Q: The target is the DUF5067 domain-containing protein from Enterococcus faecalis.
Target sequence: MTVPDGVLKITEFQKGTSFDGKPIFYVLFDLTNNTKEAQDVQMLYSSFVSVSQNTGDTTEDLTYGIVNDSPIKDRIDMLNKKVNPGATVQAAYPYEFADETKPVTFTFRDSMFSMGDPIAVEEITIK
Starting antibody, heavy (H:) and light (L:) chains: VH: EVQLVESGGGLIQPGGSLRLSCAASGLTVSSNSIHWVRQAPGKGLEWVSVLLSTGDTGYADSVKGRFTISRNNSKNTLYLQMNSLRAEDTAIYYCARSDKNSFDSWGQGTLVTVSS VL: DIQMTQSPSSVSASVGDRVTITCRASQGYHELVAWYQQKPGKAPQLLIYAGSRLHSGVPPRFSGSGSGTDFTLTITSLQPEDFASYYCQQMLGKDQVTFGGGTKVEIK

Co-folded model of the target and the binder:
């Protein structure tokens, strides 16, 4: 995804387990900051994308999945850092599934300043 | 409906031992992460311990080596064994279930008073 | 260690007032913040989870927000039943659970 304030490239999905035994998935991504100021990686990512699942009766916004040890810990730790203007970082966002058997809905927006409608909505089955 | 009921509190001398129970209904203790949280009289909330659904345990530094969390699955009951009790352990002890990184179900608490 | 610094420690307010309570977290995962209400002699009750999401049955006059490590709980029109103590909380792992020091909301 390329938007005025940055470039988000989702590169991979991985499955895992939260520290308390719940099923999770990781969204691995490259993130470029095209704004004029250093941005929190987690906040810039979250300004471009939100994640939900339709569980049948409800639509559930997915929450951060806490993990203890992970082979991609460096990517997860990037969420706590700032990305400078023009720089690209590699990060990952862990989500708890609402229902591991159902597809996941990714809703994309074009900037952290956008208050309007999404620019894309993708339904993805995480394998 | 989830219910958590604590029991086993009372008056104990410093250095003594006490075992708290948390009887659960509406959830299975072995499939959930359940915590002990305490509150000294007139003070704030303090996290104490967790028994995760995975079987792993966690403890606050202030209680490590003195308190042990455990469960009996057939009784659907969580326990906190408290040894070497100190005056600063005086509190109401709550059990609470965590979900989505927060405590969505709480018991009503049991009072532990450690006094000579 | 996780640390949650909560302010103010108390606030005097009238019915209908807007009340804002803040927490500062030692780490920046603001989606991991929860807020609780506790009335005298009662167990705490969950109000807000994941920074801003209302727990089932919580009135919409309660809202949570945050930026970086700073989080707020706002009550937009204080009701008589809202005079209570409020706590923030963060969970980062099995040994990393911390509450803020609490805020008592009192009748002016």
């Amino acid at each position: 995804m390329t938007v005025p304030d940055g470039v988000l490239k989702i590169t991979e999905f991985q499955k895992g387990t939260s520290f308390d035994g719940k099923p999770i998935f990781y969204v691995l991504f490259d993130l470029t900051n095209n704004t004029k100021e250093a941005q929190d990686v987690q906040m810039l990512y979250s300004s471009f994308v939100s994640v939900s699942q339709n569980t049948g009766d409800t639509t559930e916004d997915l929450t951060y999945g806490i993990v203890n040890d992970s082979p991609i810990k460096d990517r997860i730790d990037m969420l706590n850092k700032k990305v400078n203007p023009g720089a690209t970082v590699q990060a990952a966002y862990p989500y708890e599934f609402a229902d591991e058997t159902k597809p996941v809905t990714f809703t994309f927006r074009d900037s952290m300043f956008s208050m309007g409608d999404p620019i894309a909505v993708e339904e993805i089955t995480i394998k | 409906e989830v219910q958590l009921v604590e029991s086993g509190g009372g008056l104990i001398q410093p250095g003594g031992s006490l075992r708290l129970s948390c009887a659960a209904s509406g959830l299975t203790v072995s499939s959930n992460s359940i915590h002990w949280v305490r509150q000294a009289p007139g003070k704030g909330l303090e996290w104490v311990s967790v028994l995760l659904s995975t079987g792993d345990t966690g403890y606050a530094d202030s209680v490590k080596g003195r308190f042990t969390i455990s469960r009996n699955n057939s009784k659907n009951t969580l326990y906190l064994q408290m040894n070497s009790l100190r005056a600063e352990d005086t509190a109401i002890y709550y059990c609470a279930r965590s979900d989505k990184n927060s405590f969505d179900s709480w018991g009503q608490g049991t009072l532990v008073t450690v006094s000579s | 260690d996780i640390q949650m610094t909560q302010s103010p420690s108390s606030v005097s307010a009238s019915v209908g007032d807007r009340v804002t309570i803040t927490c500062r977290a030692s780490q920046g995962y603001h989606e991991l913040v929860a807020w609780y209400q506790q009335k005298p002699g009662k167990a705490p009750q969950l109000l807000i989870y994941a920074g801003s999401r209302l727990h089932s049955g919580v009135p919409p006059r309660f809202s949570g927000s945050g930026s970086g490590t700073d989080f707020t709980l706002t009550i937009t029109s204080l009701q008589p039943e809202d005079f209570a103590s409020y706590y923030c909380q963060q969970m980062l792992g099995k040994d990393q659970v911390t509450f803020g020091g609490g805020t008592k909301v009192e009748i002016k």
Every structure and outcome discussed here is computed, not measured, and residues are numbered sequentially along each chain. Is the L:H30L variant, in CDR-L1, better, worse, or the same as the template for binding the target?

A: Better, by prediction. L:H30 only grazes the target's Q42 and M43, and L:L30 still makes no more than light contact, with Q42 alone. The visible gains are elsewhere: H:K100 forms a salt bridge with the target's E60 and packs against its T63. The swap trades a polar ring for a nonpolar chain, but the local contacts don't explain the gain. L:L30 joins the template.

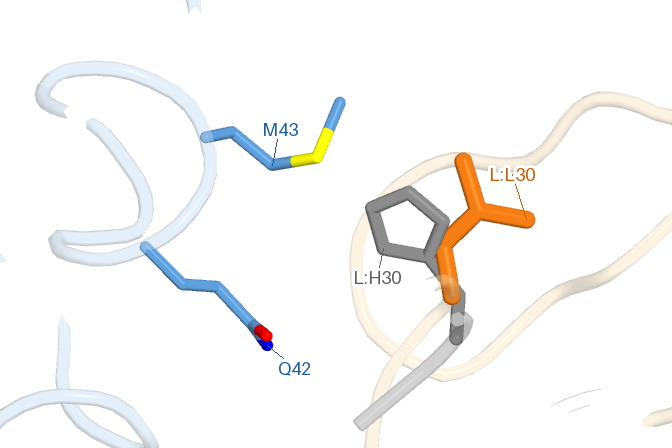
L:H30L, with the old side chain in gray, the new one in orange and the target's Q42 and M43 in blue. In every panel, a dashed line is a polar contact in that particular model; only those that persist from model to model count as bonds in the text.

Q: Could H:S53L + L:Y29N + L:L92Y weaken the interaction with the target? These sit in CDR-H2, CDR-L1 and CDR-L3.

A: Unlikely; it is predicted to stay about the same. H:S53 hydrogen-bonds to the backbone of the target's D20, and H:L53 loses that bond, leaving faint contact with D20, G21 and K22. L:Y29 packs against the target's Q42 and N80, whereas L:N29 hydrogen-bonds to Q42. L:Y92 touches I66 as lightly as L:L92 does. One polar contact goes and another arrives, which may be why the result is level. The template stays as it was.

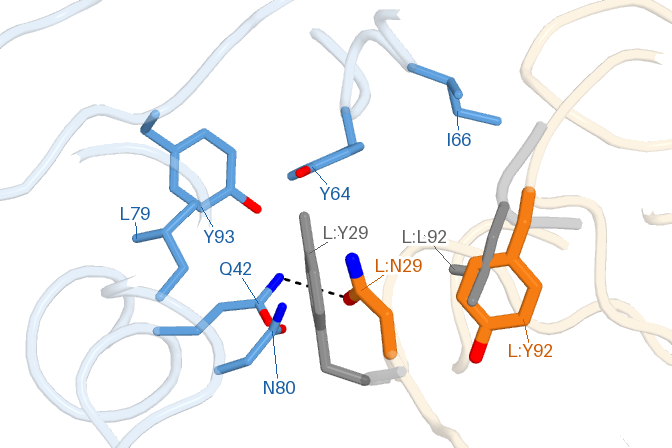
L:Y29N and L:L92Y, shown with the target's Q42, Y64, I66, L79, N80 and Y93.

Q: Is binding lost with H:L52M, a single substitution in CDR-H2?

A: Yes, predicted binding declines, and by a large margin. In the template, H:L52 packs against the target's F19 and D20. For H:M52 the model gives no trustworthy placement, so there are no new contacts to compare. Both side chains are nonpolar, so loss of greasy character is not an obvious cause; the reason stays open. Since this substitution stands alone, the predicted drop belongs to it. H:L52 is kept.

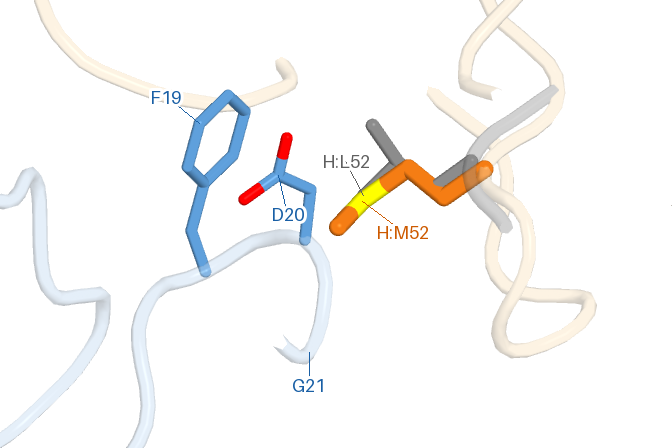
H:L52M laid onto the earlier design's pose, beside the target's F19, D20 and G21.

Q: After H:S31K + L:E31Q + L:G51L, in CDR-H1, CDR-L1 and CDR-L2, does the binder attach to the target better than before?

A: Yes, it is predicted to attach better. L:E31 only brushes the target's Y64 and Y93; L:Q31 packs against both and against Q42, and its backbone hydrogen-bonds to Q42. L:G51 has no steady contact, while L:L51 packs against M43, a plausible match of nonpolar side chains. H:31 has no steady contact as serine or as lysine. Nearby, L:L30 gains packing on D40. The three substitutions arrive together, so their shares can't be separated. All three enter the template.

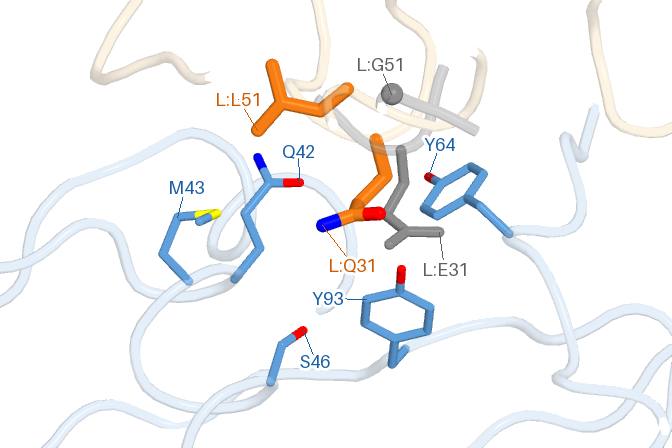
L:E31Q and L:G51L, shown with the target's Q42, M43, S46, Y64 and Y93.

Q: Is the H:T54S + H:N101S + L:Y29F variant better, worse, or the same as the template for binding the target? The positions are in CDR-H2, CDR-H3 and CDR-L1.

A: Worse, by prediction. H:T54 packs against the target's D20, and the smaller H:S54 only skims it. H:N101 hydrogen-bonds to the backbone of Y64 and packs against I66; H:S101 keeps just a light touch on I66. L:F29 holds the packing on N80 and adds Y64. The salt bridge between H:D99 and the target's K22 also disappears. Serine's smaller size may account for the thinner heavy-chain contacts, though no single substitution can be blamed. The template is unchanged.

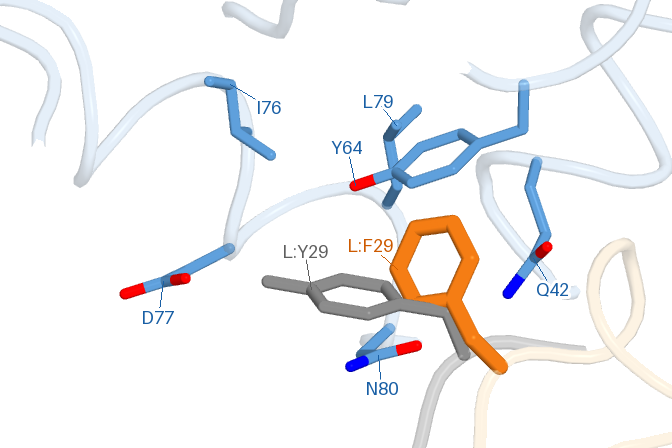
L:Y29F, shown with the target's Q42, Y64, I76, D77, L79 and N80.

Q: Could L:L32E + L:G93S + L:K94R, one substitution in CDR-L1 and two in CDR-L3, weaken the interaction with the target?

A: Yes, it is predicted to weaken it greatly. L:L32 packs against the target's Y64 and I66. L:E32 packs against T63 and Y64 and hydrogen-bonds to the backbone of Y64, but gives up I66. L:S93 has only slight contact with F19, and L:R94 packs there just as L:K94 does. Elsewhere, L:L30 leaves D40 and M43 for Y64, and L:S67 loses its hydrogen bond to D40. A charged glutamate is probably a poor stand-in for leucine beside I66, but the trio is not separated. The template holds.

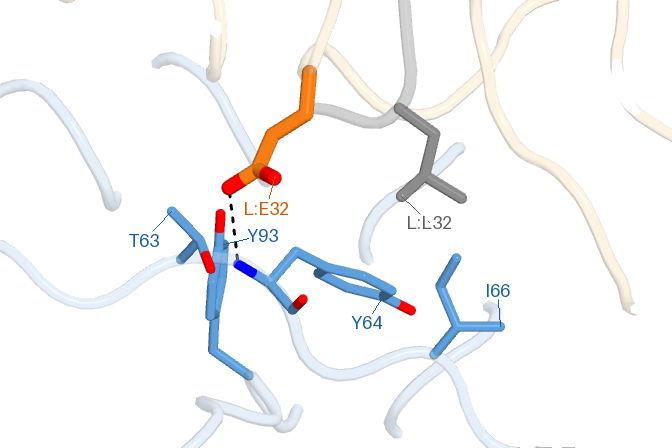
L:L32E, shown with the target's T63, Y64, I66 and Y93.

Q: Is binding lost with L:Y29V + L:R53K + L:V97I, in CDR-L1, CDR-L2 and CDR-L3?

A: Yes, predicted binding declines. L:Y29 packs against the target's N80, which L:V29 hardly reaches. L:R53 hydrogen-bonds to the backbone of L62; L:K53 instead forms a salt bridge with D61 and packs on it. L:97 has no steady contact either way. L:L30 shifts from D40 and M43 toward Y64, L79 and N80, and L:S67 loses its hydrogen bond to D40. Valine's smaller, non-aromatic side chain may leave N80 poorly covered. The new salt bridge does not rescue the trio, and the template stays.

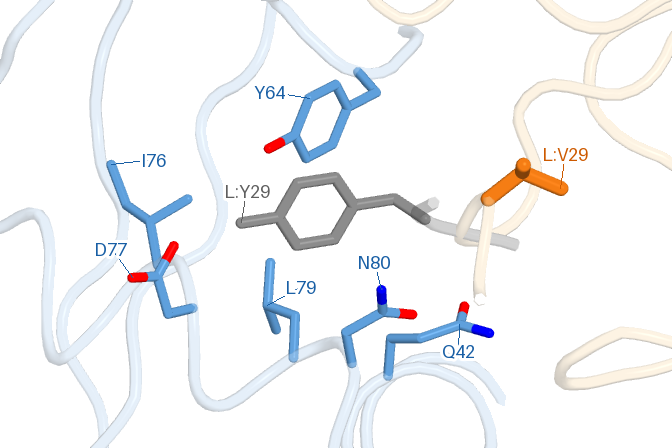
L:Y29V, shown with the target's Q42, Y64, I76, D77, L79 and N80.

Q: After H:L52M + H:D99E + L:R53M, in CDR-H2, CDR-H3 and CDR-L2, does the binder attach to the target better than before?

A: No, it is predicted to attach far less well. H:M52 keeps the packing on the target's F19 and D20, and H:E99 keeps the salt bridge with K22, as its matching negative charge allows. L:M53 packs against D61 but loses the hydrogen bond that L:R53 makes to the backbone of L62. H:T54 also stops packing on D20. These losses look modest beside so large a predicted drop, so the contacts explain it only in part. The template is retained.

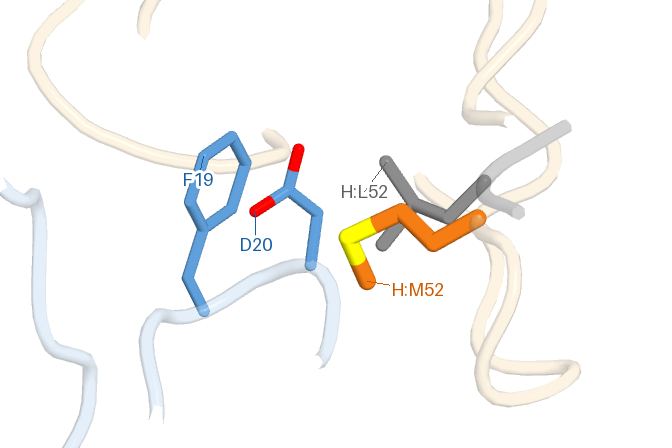
H:L52M, shown with the target's F19 and D20.

Q: Is the H:K100H + H:N101V + L:Y29H variant, with two substitutions in CDR-H3 and one in CDR-L1, better, worse, or the same as the template for binding the target?

A: Far worse, by prediction. In the template, H:K100 packs against the target's T63, H:N101 hydrogen-bonds to the backbone of Y64 and packs on I66, and L:Y29 packs on N80. None of the three replacements has a reliable modelled position, so their contacts can't be read. Valine's side chain cannot form the hydrogen bond that asparagine makes, which may contribute, but the trio hides each share. The template does not change.

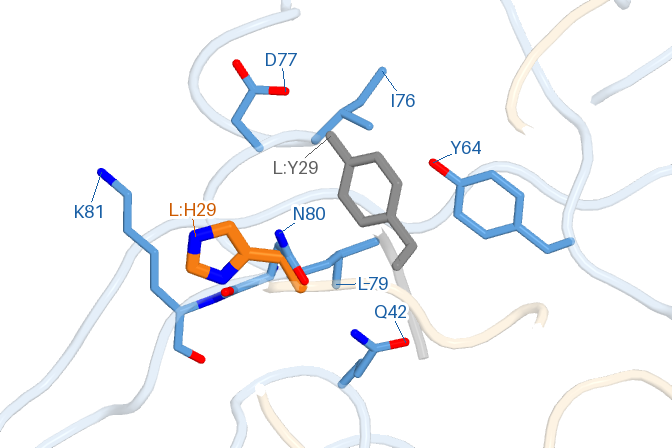
L:Y29H laid onto the earlier design's pose, beside the target's Q42, Y64, I76, D77, L79, N80 and K81.

Q: Could L:Y49Q, a single framework substitution, weaken the interaction with the target?

A: Yes, it is predicted to weaken it greatly. L:Y49 packs against the target's T63, and L:Q49 has no steady contact at all. L:R53 picks up packing on D61, while L:L30 loses its packing on D40. Glutamine lacks tyrosine's broad aromatic ring, a likely reason for the lost contact. With only one substitution, the predicted fall can be assigned to this position, even though it lies outside the CDRs. L:Y49 remains.

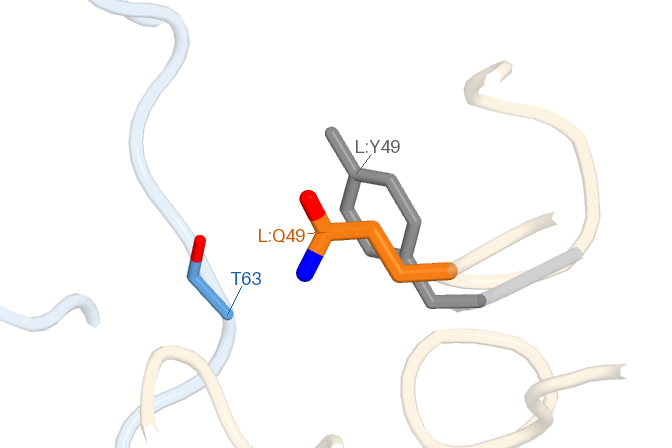
L:Y49Q, shown with the target's T63.

Q: Is binding lost with H:T54H + L:G28H + L:G93M, in CDR-H2, CDR-L1 and CDR-L3?

A: Yes, predicted binding declines sharply. Yet the contacts look richer. H:H54 still packs on the target's D20 and adds a hydrogen bond to the backbone of F19. L:G28 merely grazes N80, while L:H28 hydrogen-bonds to D40. L:M93 makes only glancing contact with F19, I66 and N68, and H:S33 gains a hydrogen bond to D20. Nothing in these contacts explains the drop, and the three substitutions can't be told apart. The template stands.

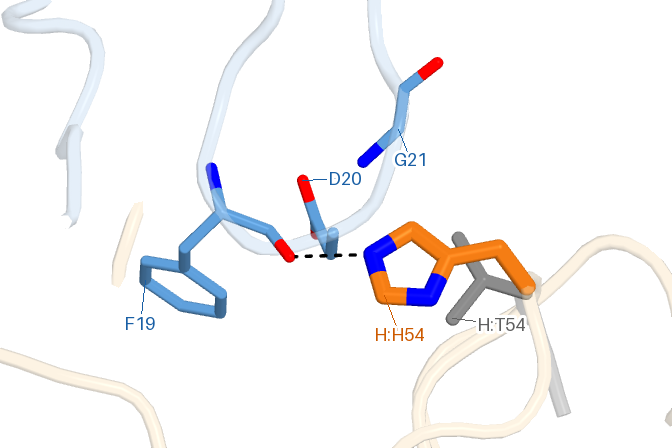
H:T54H, shown with the target's F19, D20 and G21.

Q: After H:K100H + L:L30H + L:M91I, in CDR-H3, CDR-L1 and CDR-L3, does the binder attach to the target better than before?

A: No, it is predicted to attach far less well. L:L30 packs against the target's D40, Q42 and M43, with a backbone hydrogen bond to Q42; L:H30 packs on Y64 and I66 instead. H:H100 loses T63 and only skims K22. L:I91 packs on F19 and I66, which L:M91 touches lightly. Hydrogen bonds from H:N101 to the Y64 backbone, and from L:S67 and L:G68 to D40, also vanish. Polar histidine may suit the M43 side less well than leucine, but the blame is shared. The template is kept.

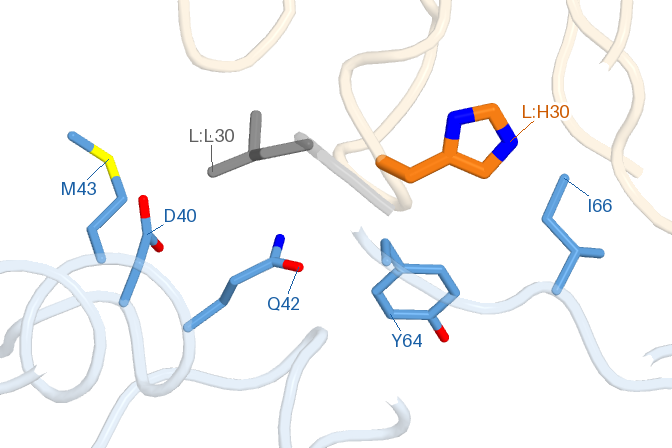
L:L30H, shown with the target's D40, Q42, M43, Y64 and I66.

Q: Is the H:T54Y + H:N101K + L:Q31V variant, in CDR-H2, CDR-H3 and CDR-L1, better, worse, or the same as the template for binding the target?

A: Far worse, by prediction. The template has H:T54 packing on the target's D20, H:N101 bonded to the Y64 backbone and packed on I66, and L:Q31 packed on Q42, Y64 and Y93, with a backbone hydrogen bond to Q42. The model places none of the new side chains dependably. Tyrosine is much bulkier than threonine and may not fit, but that is only one possibility among three substitutions. The template carries on.

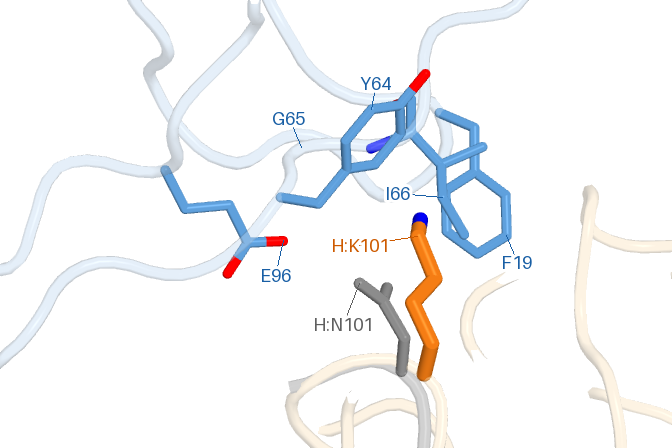
H:N101K laid onto the earlier design's pose, beside the target's F19, Y64, G65, I66 and E96.

Q: Could L:Y29H + L:L32R + L:K94G, two substitutions in CDR-L1 and one in CDR-L3, weaken the interaction with the target?

A: Yes, it is predicted to weaken it greatly. L:Y29 packs on the target's N80, L:L32 on Y64 and I66, and L:K94 on F19. The replacements have no dependable modelled positions, so their own contacts are unknown. Arginine would bring charge to the place where leucine meets I66, a plausible handicap, though the other two substitutions may matter as much. The template is unaltered.

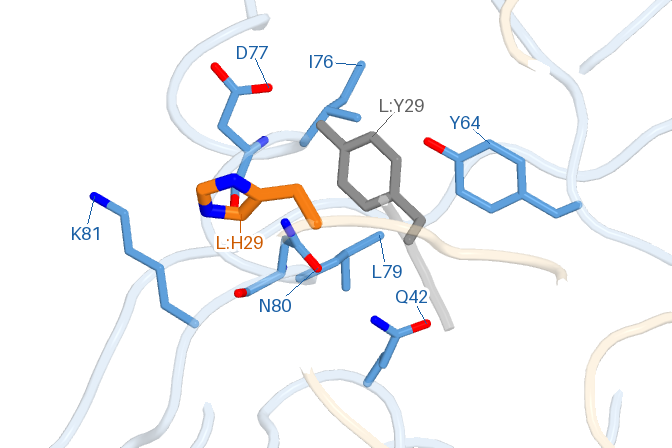
L:Y29H laid onto the earlier design's pose, beside the target's Q42, Y64, I76, D77, L79, N80 and K81.

Q: Is binding lost with H:N101Y + L:Y29F + L:S52D, in CDR-H3, CDR-L1 and CDR-L2?

A: Yes, predicted binding declines. H:Y101 gives up the hydrogen bond to the Y64 backbone but packs on the target's F19, G65, I66 and E96, and hydrogen-bonds to E96 and the I66 backbone. L:F29 packs on Y64 as well as N80, and L:52 has no steady contact before or after. Meanwhile H:K100 loses T63, L:L30 loses its packing on D40, and L:S67 loses its hydrogen bond there. Whether those losses outweigh the gains can't be settled from contacts alone. The template stays put.

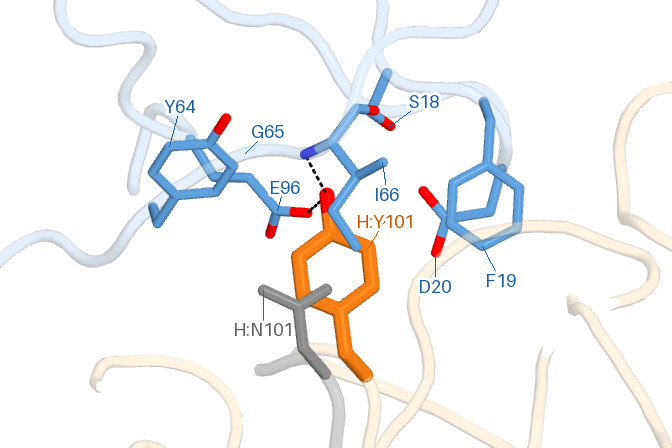
H:N101Y, shown with the target's S18, F19, D20, Y64, G65, I66 and E96.

Q: After H:T54H + L:G28Y + L:R53N, in CDR-H2, CDR-L1 and CDR-L2, does the binder attach to the target better than before?

A: No, it is predicted to attach far less well. H:H54 packs on the target's D20 and G21 and hydrogen-bonds to the F19 backbone. L:Y28 packs on D40 and N80 and hydrogen-bonds to D40. L:N53, however, barely meets D61 and loses the bond L:R53 makes to the L62 backbone. Asparagine's shorter, uncharged side chain may be part of the problem, but the contacts don't account for the size of the drop.

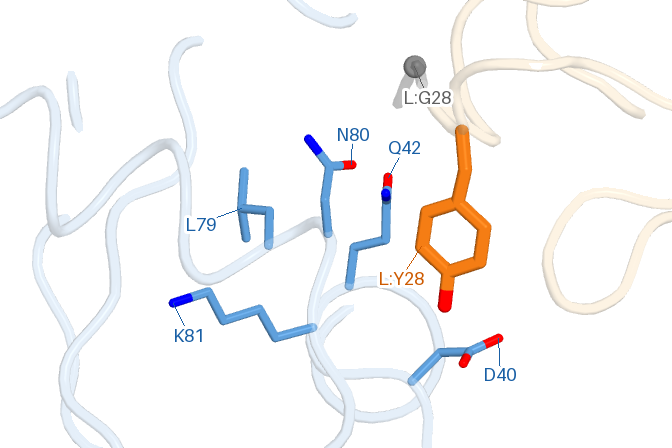
L:G28Y, shown with the target's D40, Q42, L79, N80 and K81.

Q: Which design is the overall best?

A: The template carrying L:H30L, H:S31K, L:E31Q and L:G51L, predicted to bind far better than the start.
Final design: VH: EVQLVESGGGLIQPGGSLRLSCAASGLTVSKNSIHWVRQAPGKGLEWVSVLLSTGDTGYADSVKGRFTISRNNSKNTLYLQMNSLRAEDTAIYYCARSDKNSFDSWGQGTLVTVSS VL: DIQMTQSPSSVSASVGDRVTITCRASQGYLQLVAWYQQKPGKAPQLLIYALSRLHSGVPPRFSGSGSGTDFTLTITSLQPEDFASYYCQQMLGKDQVTFGGGTKVEIK

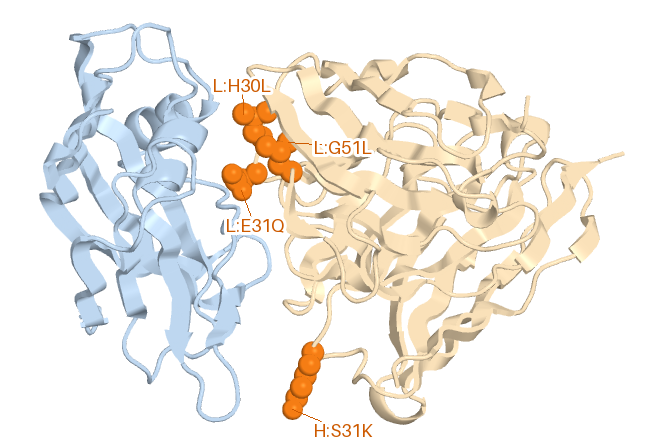
The whole final complex, with the target in pale blue, the binder in pale orange and the side chains that differ from the start as orange spheres.

Q: What does this target want from a binder?

A: On the light chain, the predictions favor leucine at L:30, whose arrival alone brings a gain, and tyrosine at L:49, whose loss alone is costly. L:L32 faces Y64 and I66, and both variants that put a charge there fall far. L:Q31 and L:L51 cover Q42, Y64, Y93 and M43, but they arrive together, so their separate worth is unknown. L:R53 reaches the L62 backbone, and lysine, methionine and asparagine all appear in losing variants. At L:29, tyrosine is the safer choice: phenylalanine, valine and histidine appear only in losing combinations, while asparagine is in one that stays level against an earlier template.

On the heavy chain, the predictions favor leucine at H:52, where methionine alone is costly, and an acid at H:99 to pair with K22. They also favor threonine at H:54 and asparagine at H:101, since every combination replacing either one falls. H:K100, beside T63, is best left as lysine, though histidine there is tried only in company.

What to avoid is charge at L:32, loss of the ring at L:49, and trust in contact gains alone: several variants add hydrogen bonds or packing and are still predicted to bind worse.